# Reading side-chain substitutions in an antibody against ArdA

A loop tyrosine, flanked by a cysteine and an aspartate, lay at the heart of this site on ArdA, an antirestriction protein from Gammaproteobacteria. The helices around it offered a mixture of hydrophobic and charged side chains, and the binder facing them was an antibody Fv.

Target sequence: IHYEEYFLTDYESSIDGLSSYISEYSLLDELNELASRLAMLSPDEIDLYQAAIEIGSSTSSIHDLIHLADNLDSFQQLAGVNNEYDLGYYWIEESGCYDFAQLSHISHYFDYERYGRDVCLEQGGIFHSGGYVYHTGG

Starting Fv: VH: EVQLVQSGAEVKKPGSSVKVSCKASGGVFRRYTFSWVRQAPGQGLEWMGAIKVFFGITNYAQKFQGRVTITADESTSTAYMELSSLRSEDTAVYYCARSGLNEFNLAYWGQGTLVTVSS VL: NFMLTQPHSVSESPGKTVTISCTRSSGSFEKLQLQWYQQRPGSAPTTVIYEANKRPSGVPDRFSGSIDSSSNSASLTISGLKTEDEADYYCQSFDISTYERIFGGGTKLTVL

In silico complex, binder last:
């Protein structure tokens, strides 16, 4: 067991689920590479990385986790968006994806929760402690 | 995967109407905006109008106001465009296009429907 | 409605860089409302740039977009030109006063 395994253990308590990918049979070179990648992430990127693991797409191996760390820019986090109502409100009113001026006079009829549920279903995103996170498709 | 499949080519006489369908798959149909865009032979793209399905709002280009009707049927995931009082200059390929999450982006396009107006 | 003016055609050699302009006659470009479409002969258009400077999945990073507020113009830049880039290119914006999408006249890119 080499010195670099020690560095990865620094992240096991702060990144839920990471320890489940690590065994006595893991390739040391891959573990060291993962630790190197994680050391380069900011606190916000670590939060995003945790959410991406919880989404669970393409995270079946240490190799996948290394690629995930290199591809965090394919995920987006919406701070303060904590439920389907918030997500609907964000997308309709705050995102700029609609000209809300055309919509505002009938906004009291909008089912923001239903809209947010539709967005969440399509994106496969999750709500976690840092807000809503979803895969943008690359 | 997102697919938009349009109805087949049509030959129409002047003064008649045409209704083109656009069946969408992939994603939640009601969340999107569906636009109709035409292209006359050798010409550029011309936006005709759109329907914001979730909100029940339609908008039409001024040029087509009064002649175009755009509708959507959520139960069949199908958008429609009907153009009335056809003239020879309406001969064009008619495309449907679905938005992404951003309503302004025409993210996915159907294969196009050729409408020929001739006597 | 405002107009979006594009050059009728541009040409450049493989491996070089081309920039296609799109000038808006009145009002300002809004980033979220500006898209670029590529259309090859006989095919439907496809998006190559959305929201002024973003690429859909599958579009190479040699495609880029920008807005120049001082000239009220948008640009599509294609570096490392390949023969498969030969196509018509359209810019598109939004008219808030009429709720219409407005296309530019299109630019034919020839790769010589």
């Amino acid at each position: 067991i080499h010195y670099e395994e020690y560095f990865l253990t620094d992240y096991e308590s702060s990144i839920d689920g990471l320890s489940s990918y690590i065994s006595e049979y893991s390739l040391l070179d891959e573990l060291n590479e993962l630790a190197s990648r994680l050391a380069m992430l900011s606190p916000d990127e670590i939060d995003l990385y945790q959410a991406a693991i919880e989404i669970g797409s393409s995270t079946s191996s240490i190799h996948d986790l290394i690629h995930l760390a290199d591809n965090l820019d394919s995920f987006q986090q919406l701070a303060g968006v904590n439920n389907e109502y918030d997500l609907g409100y964000y997308w309709i009113e705050e995102s700029g994806c609609y000209d809300f001026a055309q919509l505002s006079h009938i906004s009291h009829y909008f089912d923001y929760e239903r809209y947010g549920r539709d967005v969440c279903l399509e994106q496969g995103g999750i709500f976690h402690s840092g807000g809503y996170v979803y895969h943008t498709g690359g | 995967e997102v697919q938009l499949v349009q109805s087949g080519a049509e030959v129409k006489k002047p003064g008649s109407s045409v209704k083109v369908s656009c069946k969408a798959s992939g994603g939640v149909f009601r969340r999107y905006t569906f636009s109709w865009v035409r292209q006359a032979p050798g010409q550029g793209l011309e936006w005709m109008g759109a329907i914001k399905v979730f909100f029940g709002i339609t908008n039409y280009a001024q040029k087509f106001q009064g002649r175009v009707t755009i509708t959507a049927d959520e139960s069949t995931s199908t958008a429609y465009m009907e153009l009335s009082s056809l003239r020879s200059e309406d001969t064009a390929v008619y495309y449907c296009a679905r938005s992404g999450l951003n309503e302004f982006n025409l993210a996915y396009w159907g294969q196009g429907t050729l409408v020929t107006v001739s006597s | 409605n405002f107009m979006l003016t594009q050059p009728h055609s541009v040409s450049e050699s493989p491996g070089k860089t081309v920039t296609i302009s799109c000038t808006r006659s009145s009002g300002s470009f809004e980033k979220l409302q500006l898209q670029w479409y590529q259309q090859r002969p006989g095919s439907a258009p496809t998006t190559v740039i959305y929201e002024a400077n973003k690429r859909p999945s599958g579009v190479p990073d040699r495609f880029s977009g920008s807005i120049d507020s001082s000239s009220n113009s948008a640009s599509l830049t294609i570096s490392g030109l390949k023969t498969e880039d030969e196509a018509d290119y359209y810019c598109q914006s939004f008219d808030i006063s009429t709720y219409e999408r407005i296309f530019g006249g299109g630019t034919k890119l020839t790769v010589l």

All structures and outcomes here were computed rather than measured, and real binding may differ. Binder residues are marked HC (heavy chain) or LC (light chain), and unmarked residues belong to ArdA. Numbering is sequential along each chain and follows no antibody scheme. Each variant was made from, and compared with, the best design so far, called the parent.

## 1. LC F94Y

Carrying LC F94Y, the binder formed a stronger predicted interaction with ArdA than the starting design did. In CDR-L3, the phenylalanine had only grazed D99, the aspartate beside the central tyrosine, Y98. The new side chain rested against D99 and hydrogen-bonded to it. Tyrosine keeps the ring and adds a hydroxyl, a good donor for a carboxylate, which probably explained the gain. This variant became the parent.

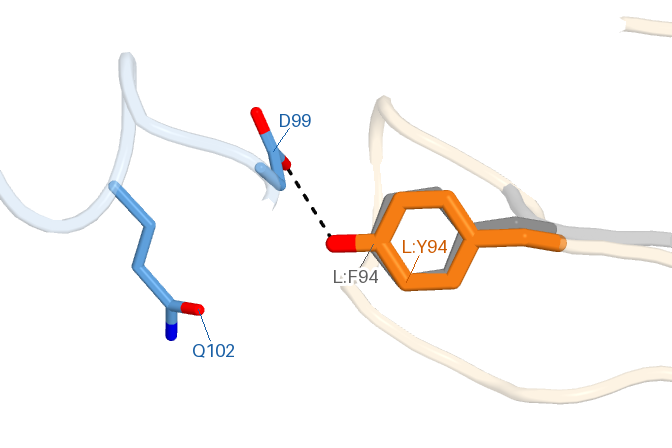
LC F94Y near D99 and Q102, with the old side chain in gray, the new one in orange and target residues in blue. The close-ups each come from a single predicted structure, whose polar contacts are dashed; the text follows the consensus of the predictions, so the two can differ.

## 2. HC E103M

Modelled engagement of ArdA by the HC E103M variant waned. The CDR-H3 glutamate had lain against Y98, made a backbone-to-backbone hydrogen bond with C97 and bonded to the backbone of D99. Methionine kept the C97 bond and touched Y98 and D99, but lost the bond to D99, suggesting that nonpolar contact was a poor replacement for a well-placed acceptor. HC V28 also let go of E122, and HC L101 of W91.

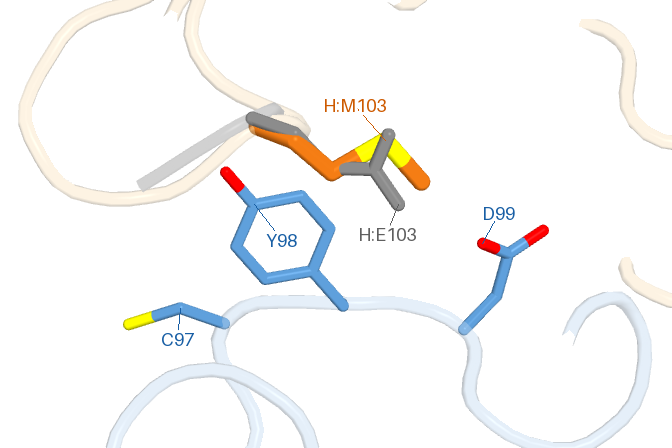
HC E103M beside target residues C97, Y98 and D99.

## 3. HC F54R

Predicted affinity for the HC F54R variant fell steeply. The CDR-H2 phenylalanine had rested on D111, R114 and Y115, whereas with arginine the binder could not be placed reliably. Losing the ring against Y115 and bringing a positive charge toward R114 were both plausible causes.

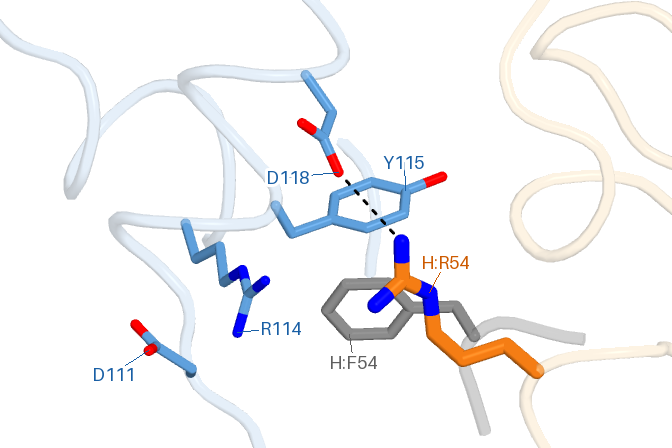
HC F54R with target residues D111, R114, Y115 and D118.

## 4. HC F104P

Once HC F104P was made, the binder was expected to grip ArdA far more loosely than the parent. This CDR-H3 phenylalanine had lain along C97, Y98 and D99, and the variant gave no trustworthy complex. Beyond removing the ring, proline restricts the backbone and lacks an amide hydrogen, so it may have distorted the loop where the neighbouring HC E103 bonded to ArdA.

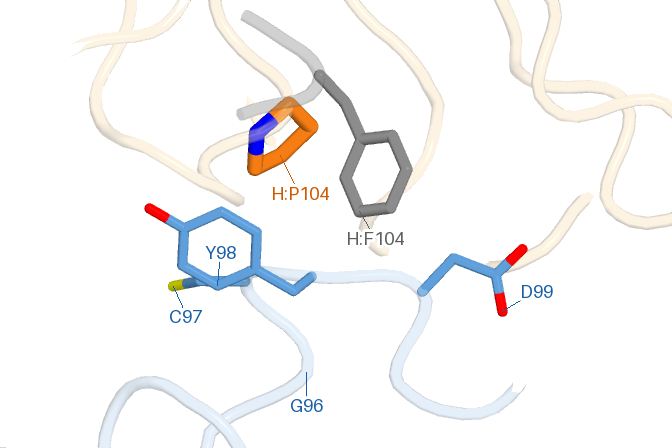
HC F104P laid onto the parent's pose, beside G96, C97, Y98 and D99.

## 5. HC Y32R

Per the model, HC Y32R severely impaired recognition of ArdA. The CDR-H1 tyrosine had leaned on E122 and hydrogen-bonded to it. Arginine might seem a natural partner for a glutamate, yet no dependable binding arrangement emerged. The shape of the ring and the position of its hydroxyl apparently mattered more than an opposite charge.

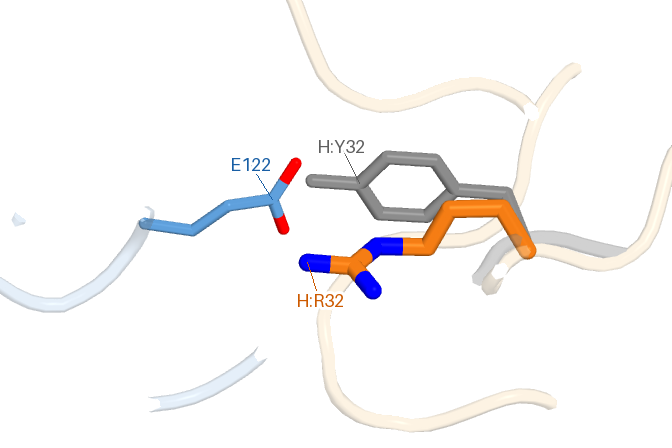
HC Y32R superimposed on the parent's pose, next to E122.

## 6. HC T33Y

With HC T33Y, the binder formed a far weaker computed interaction than the parent. The CDR-H1 threonine had just brushed Y98, and the larger tyrosine found no lasting target contact. HC N102 gained contact with C97, but HC V28 lost its hold on D118 and E122. The added bulk may have displaced CDR-H1, a reminder that a residue with little target contact is not necessarily free to change.

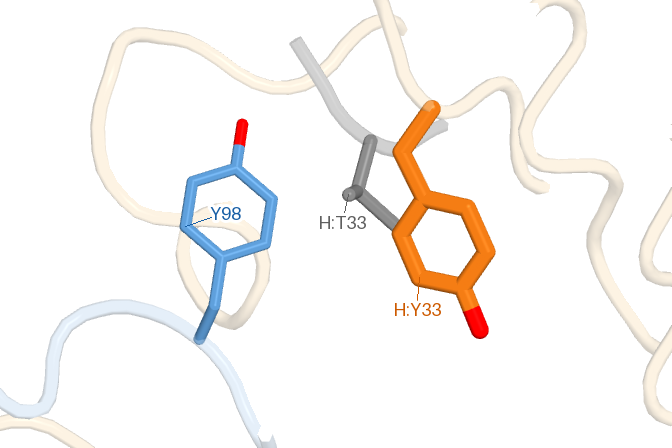
HC T33Y with target residue Y98.

## 7. HC N59L and HC F104D

Predicted engagement by the variant combining HC N59L and HC F104D dropped sharply. In the parent, the CDR-H2 asparagine had hydrogen-bonded to Q102, and the phenylalanine had covered C97 through D99. The variant's placement was too uncertain to show new contacts. A leucine side chain cannot make that bond, and aspartate could have repelled D99, but the two effects could not be separated.

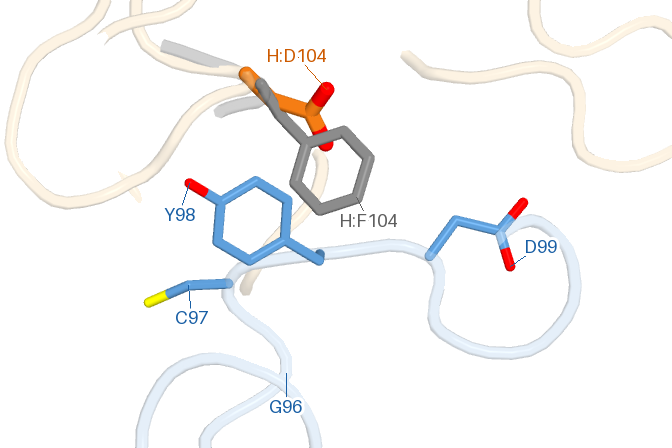
HC F104D laid onto the parent's pose, beside G96, C97, Y98 and D99.

## 8. HC F55L

Predicted affinity for the HC F55L variant went down by a wide margin. This CDR-H2 phenylalanine had nestled among I92, Y98, L103 and F110, a hydrophobic cluster. Although leucine is also hydrophobic, it yielded no convincing complex. Its smaller, branched side chain probably could not reproduce the fit of a flat ring among these residues.

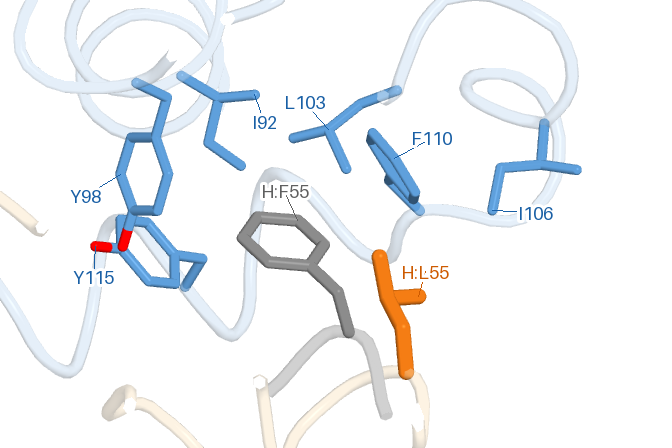
HC F55L among I92, Y98, L103, I106, F110 and Y115.

## 9. HC R30K and HC R31I

Once HC R30K and HC R31I were made, the binder was predicted to grip ArdA more tightly than the parent. At HC position 30, in CDR-H1, lysine remained near the like-charged R114 but gave up arginine's direct contact with it and the salt bridge to D118.

At HC position 31, isoleucine kept the contacts with Y115, D118 and V119 and lay against E122 where arginine had formed a salt bridge. The backbone hydrogen bond switched from Y98 to Y115, and HC N102 picked up C97. A compact hydrophobic residue may have suited this helix face, since exposed salt bridges often barely repay the cost of shedding water. This variant alone could not assign the credit, and both substitutions were carried forward.

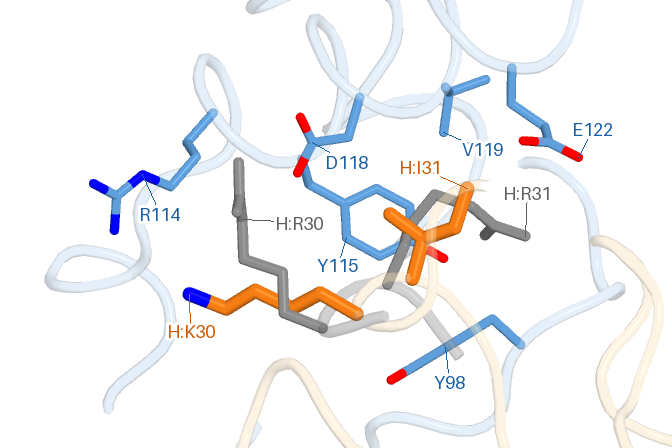
HC R30K and HC R31I with Y98, R114, Y115, D118, V119 and E122.

## 10. HC F54W and HC F55E

According to the model, HC F54W with HC F55E impaired recognition. Tryptophan touched R114 and Y115, as phenylalanine had. Glutamate hydrogen-bonded to Y98 and still reached L103, but abandoned I92 and F110. Elsewhere, HC L101 gained a backbone bond to W91, while HC I31 lost its Y115 bond and V119 contact, and HC F104 left Y98. A charge in the hydrophobic cluster was a likely liability, though neither substitution was tested alone. The contacts did not explain why this pair did less harm than HC F55L.

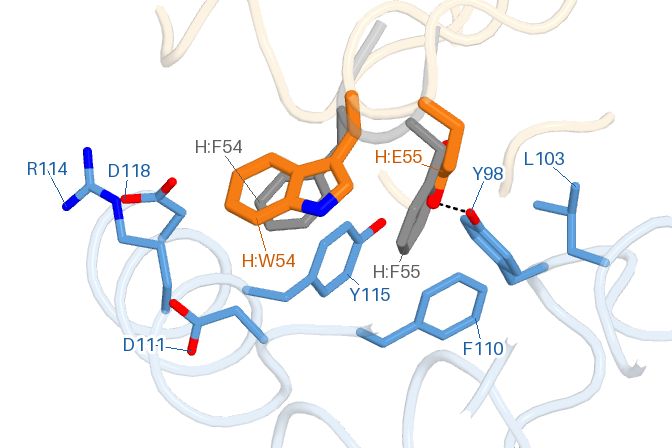
HC F54W and HC F55E with target residues including Y98, L103, F110, R114 and Y115.

## 11. LC I96S

Carrying LC I96S, the binder formed a stronger modelled interaction than the parent. Both isoleucine and serine merely skimmed D99 from CDR-L3, so the contacts offered no explanation. A small polar side chain may simply have been more comfortable beside a carboxylate at the edge of the interface. The variant became the new parent.

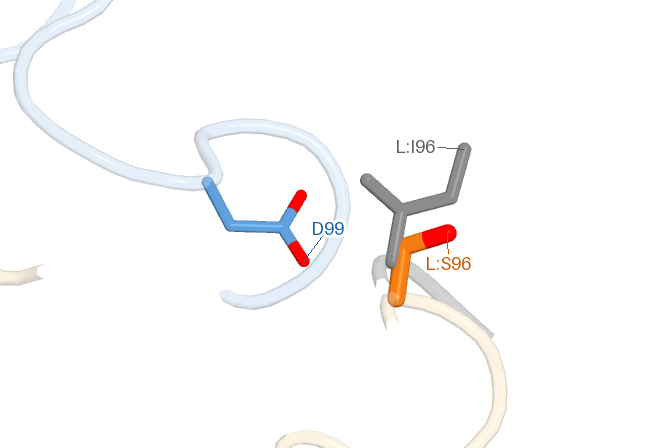
LC I96S beside target residue D99.

## 12. HC L101I

Computed engagement by the HC L101I variant persisted essentially unchanged. The CDR-H3 leucine had touched W91, V119 and Q123, whereas isoleucine reached only W91. The contacts with V119 and Q123 therefore seemed to contribute little. The parent kept its leucine.

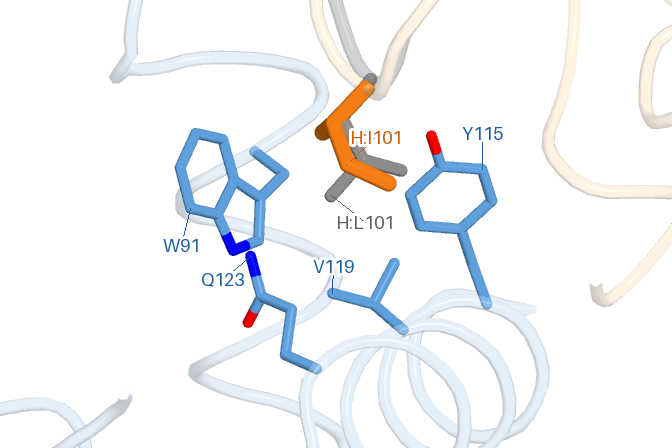
HC L101I with W91, Y115, V119 and Q123.

## 13. HC K52F and HC F104I

Predicted affinity for the variant with HC K52F and HC F104I went down. In CDR-H2, lysine's hydrogen bond to Q102 gave way to ring contacts with Y98, F100 and Y115. In CDR-H3, isoleucine scarcely reached C97, where phenylalanine had spanned C97 through D99.

The changes spread: HC K30 gained a salt bridge to D118, HC I57 met F100, and HC F54 moved from D111 to R114, while HC I31 and HC F55 lost their links to Y98. The new ring may have crowded those residues away from Y98, although the loss could not be pinned on either substitution.

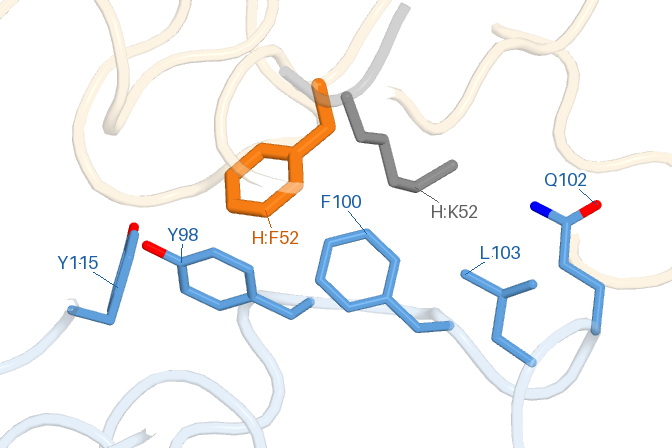
HC K52F among Y98, F100, Q102, L103 and Y115.

## 14. HC K30R

Once HC K30R was made, the binder was expected to hold ArdA about as tightly as the parent. Restoring arginine recovered the D118 salt bridge and the contact with R114, whose like charge remained close. Because this reversal made little difference, the gain in variant 9 probably came from HC R31I. Lysine stayed in the parent.

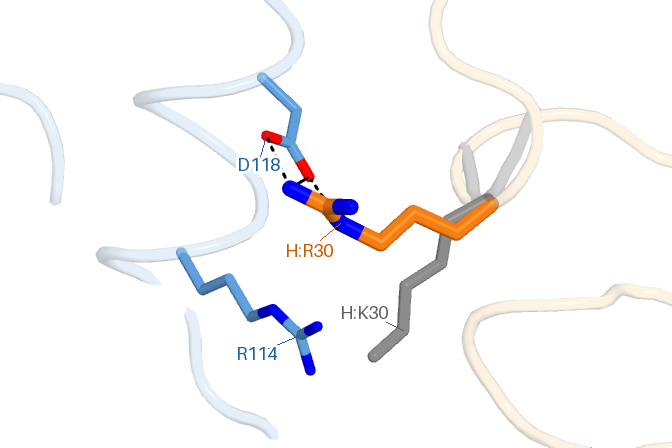
HC K30R with target residues R114 and D118.

## 15. HC L101W

Per the model, HC L101W probably left recognition intact. Tryptophan exchanged leucine's partners, W91, V119 and Q123, for S95, G96 and C97. HC F104 lost C97, while HC V28 reached L121, HC K52 reached Y98 and HC F54 reached R114. The position seemed to accept hydrophobic side chains of quite different shapes without rewarding extra size. The substitution was not retained.

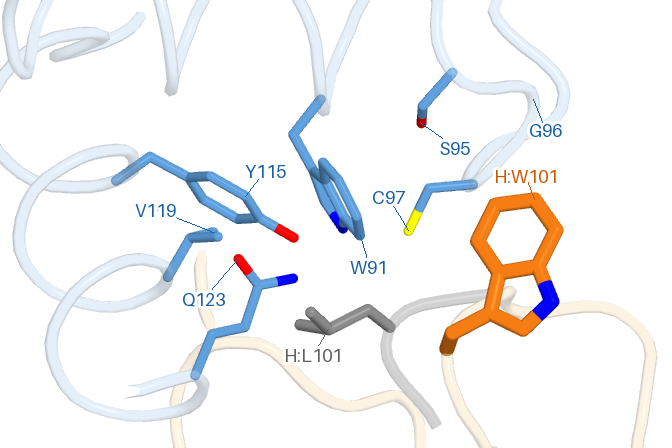
HC L101W with target residues including W91, S95, G96, C97, V119 and Q123.

## 16. HC G27H

With HC G27H, the predicted interaction roughly matched that of the parent. The CDR-H1 glycine had been in marginal contact with E122, and histidine found no stable partner. HC V28 lost its backbone bond to E122 and HC I31 its contact there, while HC V28 gained L121 and HC K30 gained R114. These shifts apparently balanced out, and glycine was kept.

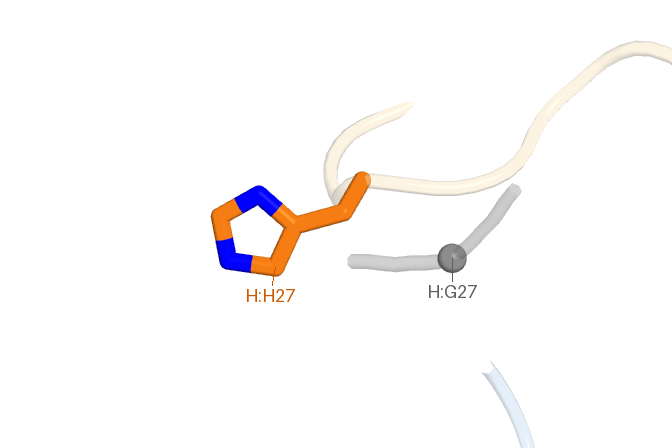
HC G27H with the parent laid onto the variant's pose and no target residue close enough to draw.

## 17. HC F104V

Modelled engagement by the HC F104V variant held about steady. Valine kept none of the ring's contacts with C97, Y98 and D99, and HC L101 lost Q123. However, HC K52 settled against Y98 and L103, perhaps compensating. The ring thus appeared dispensable, suggesting that the earlier losses involving this position owed more to backbone restriction, charge or the accompanying substitutions. The parent was unchanged.

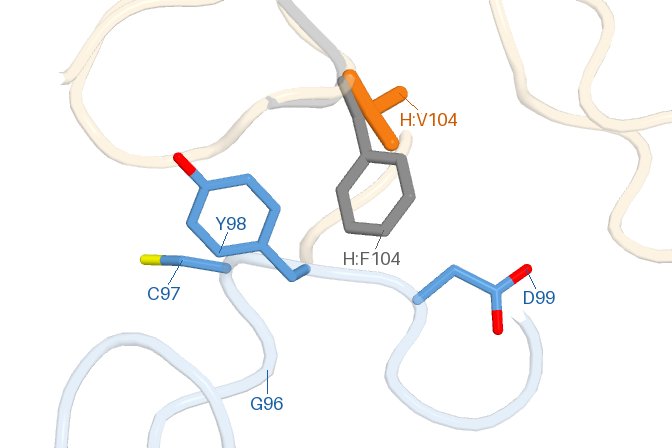
HC F104V beside G96, C97, Y98 and D99.

## The resulting design

The best design was variant 11, carrying HC R30K, HC R31I, LC F94Y and LC I96S. Its predicted binding was far better than that of the starting Fv, and its interface was modelled with confidence.

Final Fv: VH: EVQLVQSGAEVKKPGSSVKVSCKASGGVFKIYTFSWVRQAPGQGLEWMGAIKVFFGITNYAQKFQGRVTITADESTSTAYMELSSLRSEDTAVYYCARSGLNEFNLAYWGQGTLVTVSS VL: NFMLTQPHSVSESPGKTVTISCTRSSGSFEKLQLQWYQQRPGSAPTTVIYEANKRPSGVPDRFSGSIDSSSNSASLTISGLKTEDEADYYCQSYDSSTYERIFGGGTKLTVL

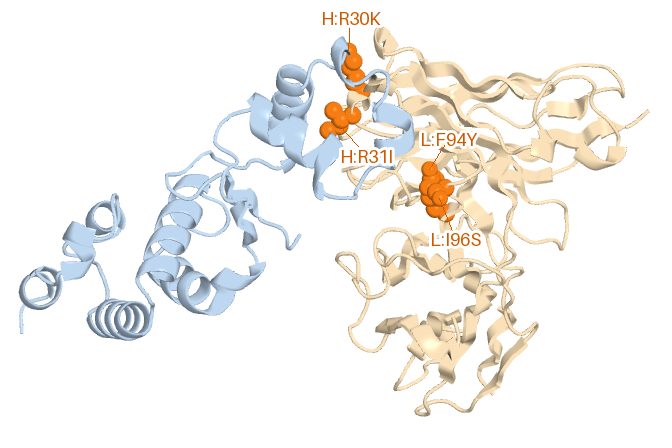
The whole final complex, with ArdA in pale blue, the binder in pale orange and side chains that differ from the start as orange spheres.

## What ArdA wanted from a binder

The predictions favored an interface built around Y98 and carried mainly by the heavy chain. In CDR-H2, they preferred HC F55 in the cluster of I92, Y98, L103 and F110, with the ring of HC F54 against Y115. The polar HC K52 and HC N59 bonded to Q102, although each was replaced only as part of a pair. In CDR-H1, the preference was for a compact hydrophobic residue at HC position 31, tyrosine facing E122 at HC position 32, and the small threonine at HC position 33.

Along the loop from C97 to D99, the predictions favored polar partners: an acceptor at HC E103, a hydroxyl-bearing ring at LC Y94 and a small serine at LC position 96. HC positions 27, 30 and 101 tolerated the alternatives tried, and HC position 104 accepted valine.

They disfavored arginine at HC positions 32 and 54, a bulky ring at HC position 33, leucine at HC position 55, methionine at HC position 103 and proline at HC position 104. Acidic residues at HC positions 55 and 104 also looked risky, on the evidence of paired substitutions alone. Despite the acidic residues of this site, predicted affinity seemed to depend more on shape and well-placed hydrogen bonds than on salt bridges.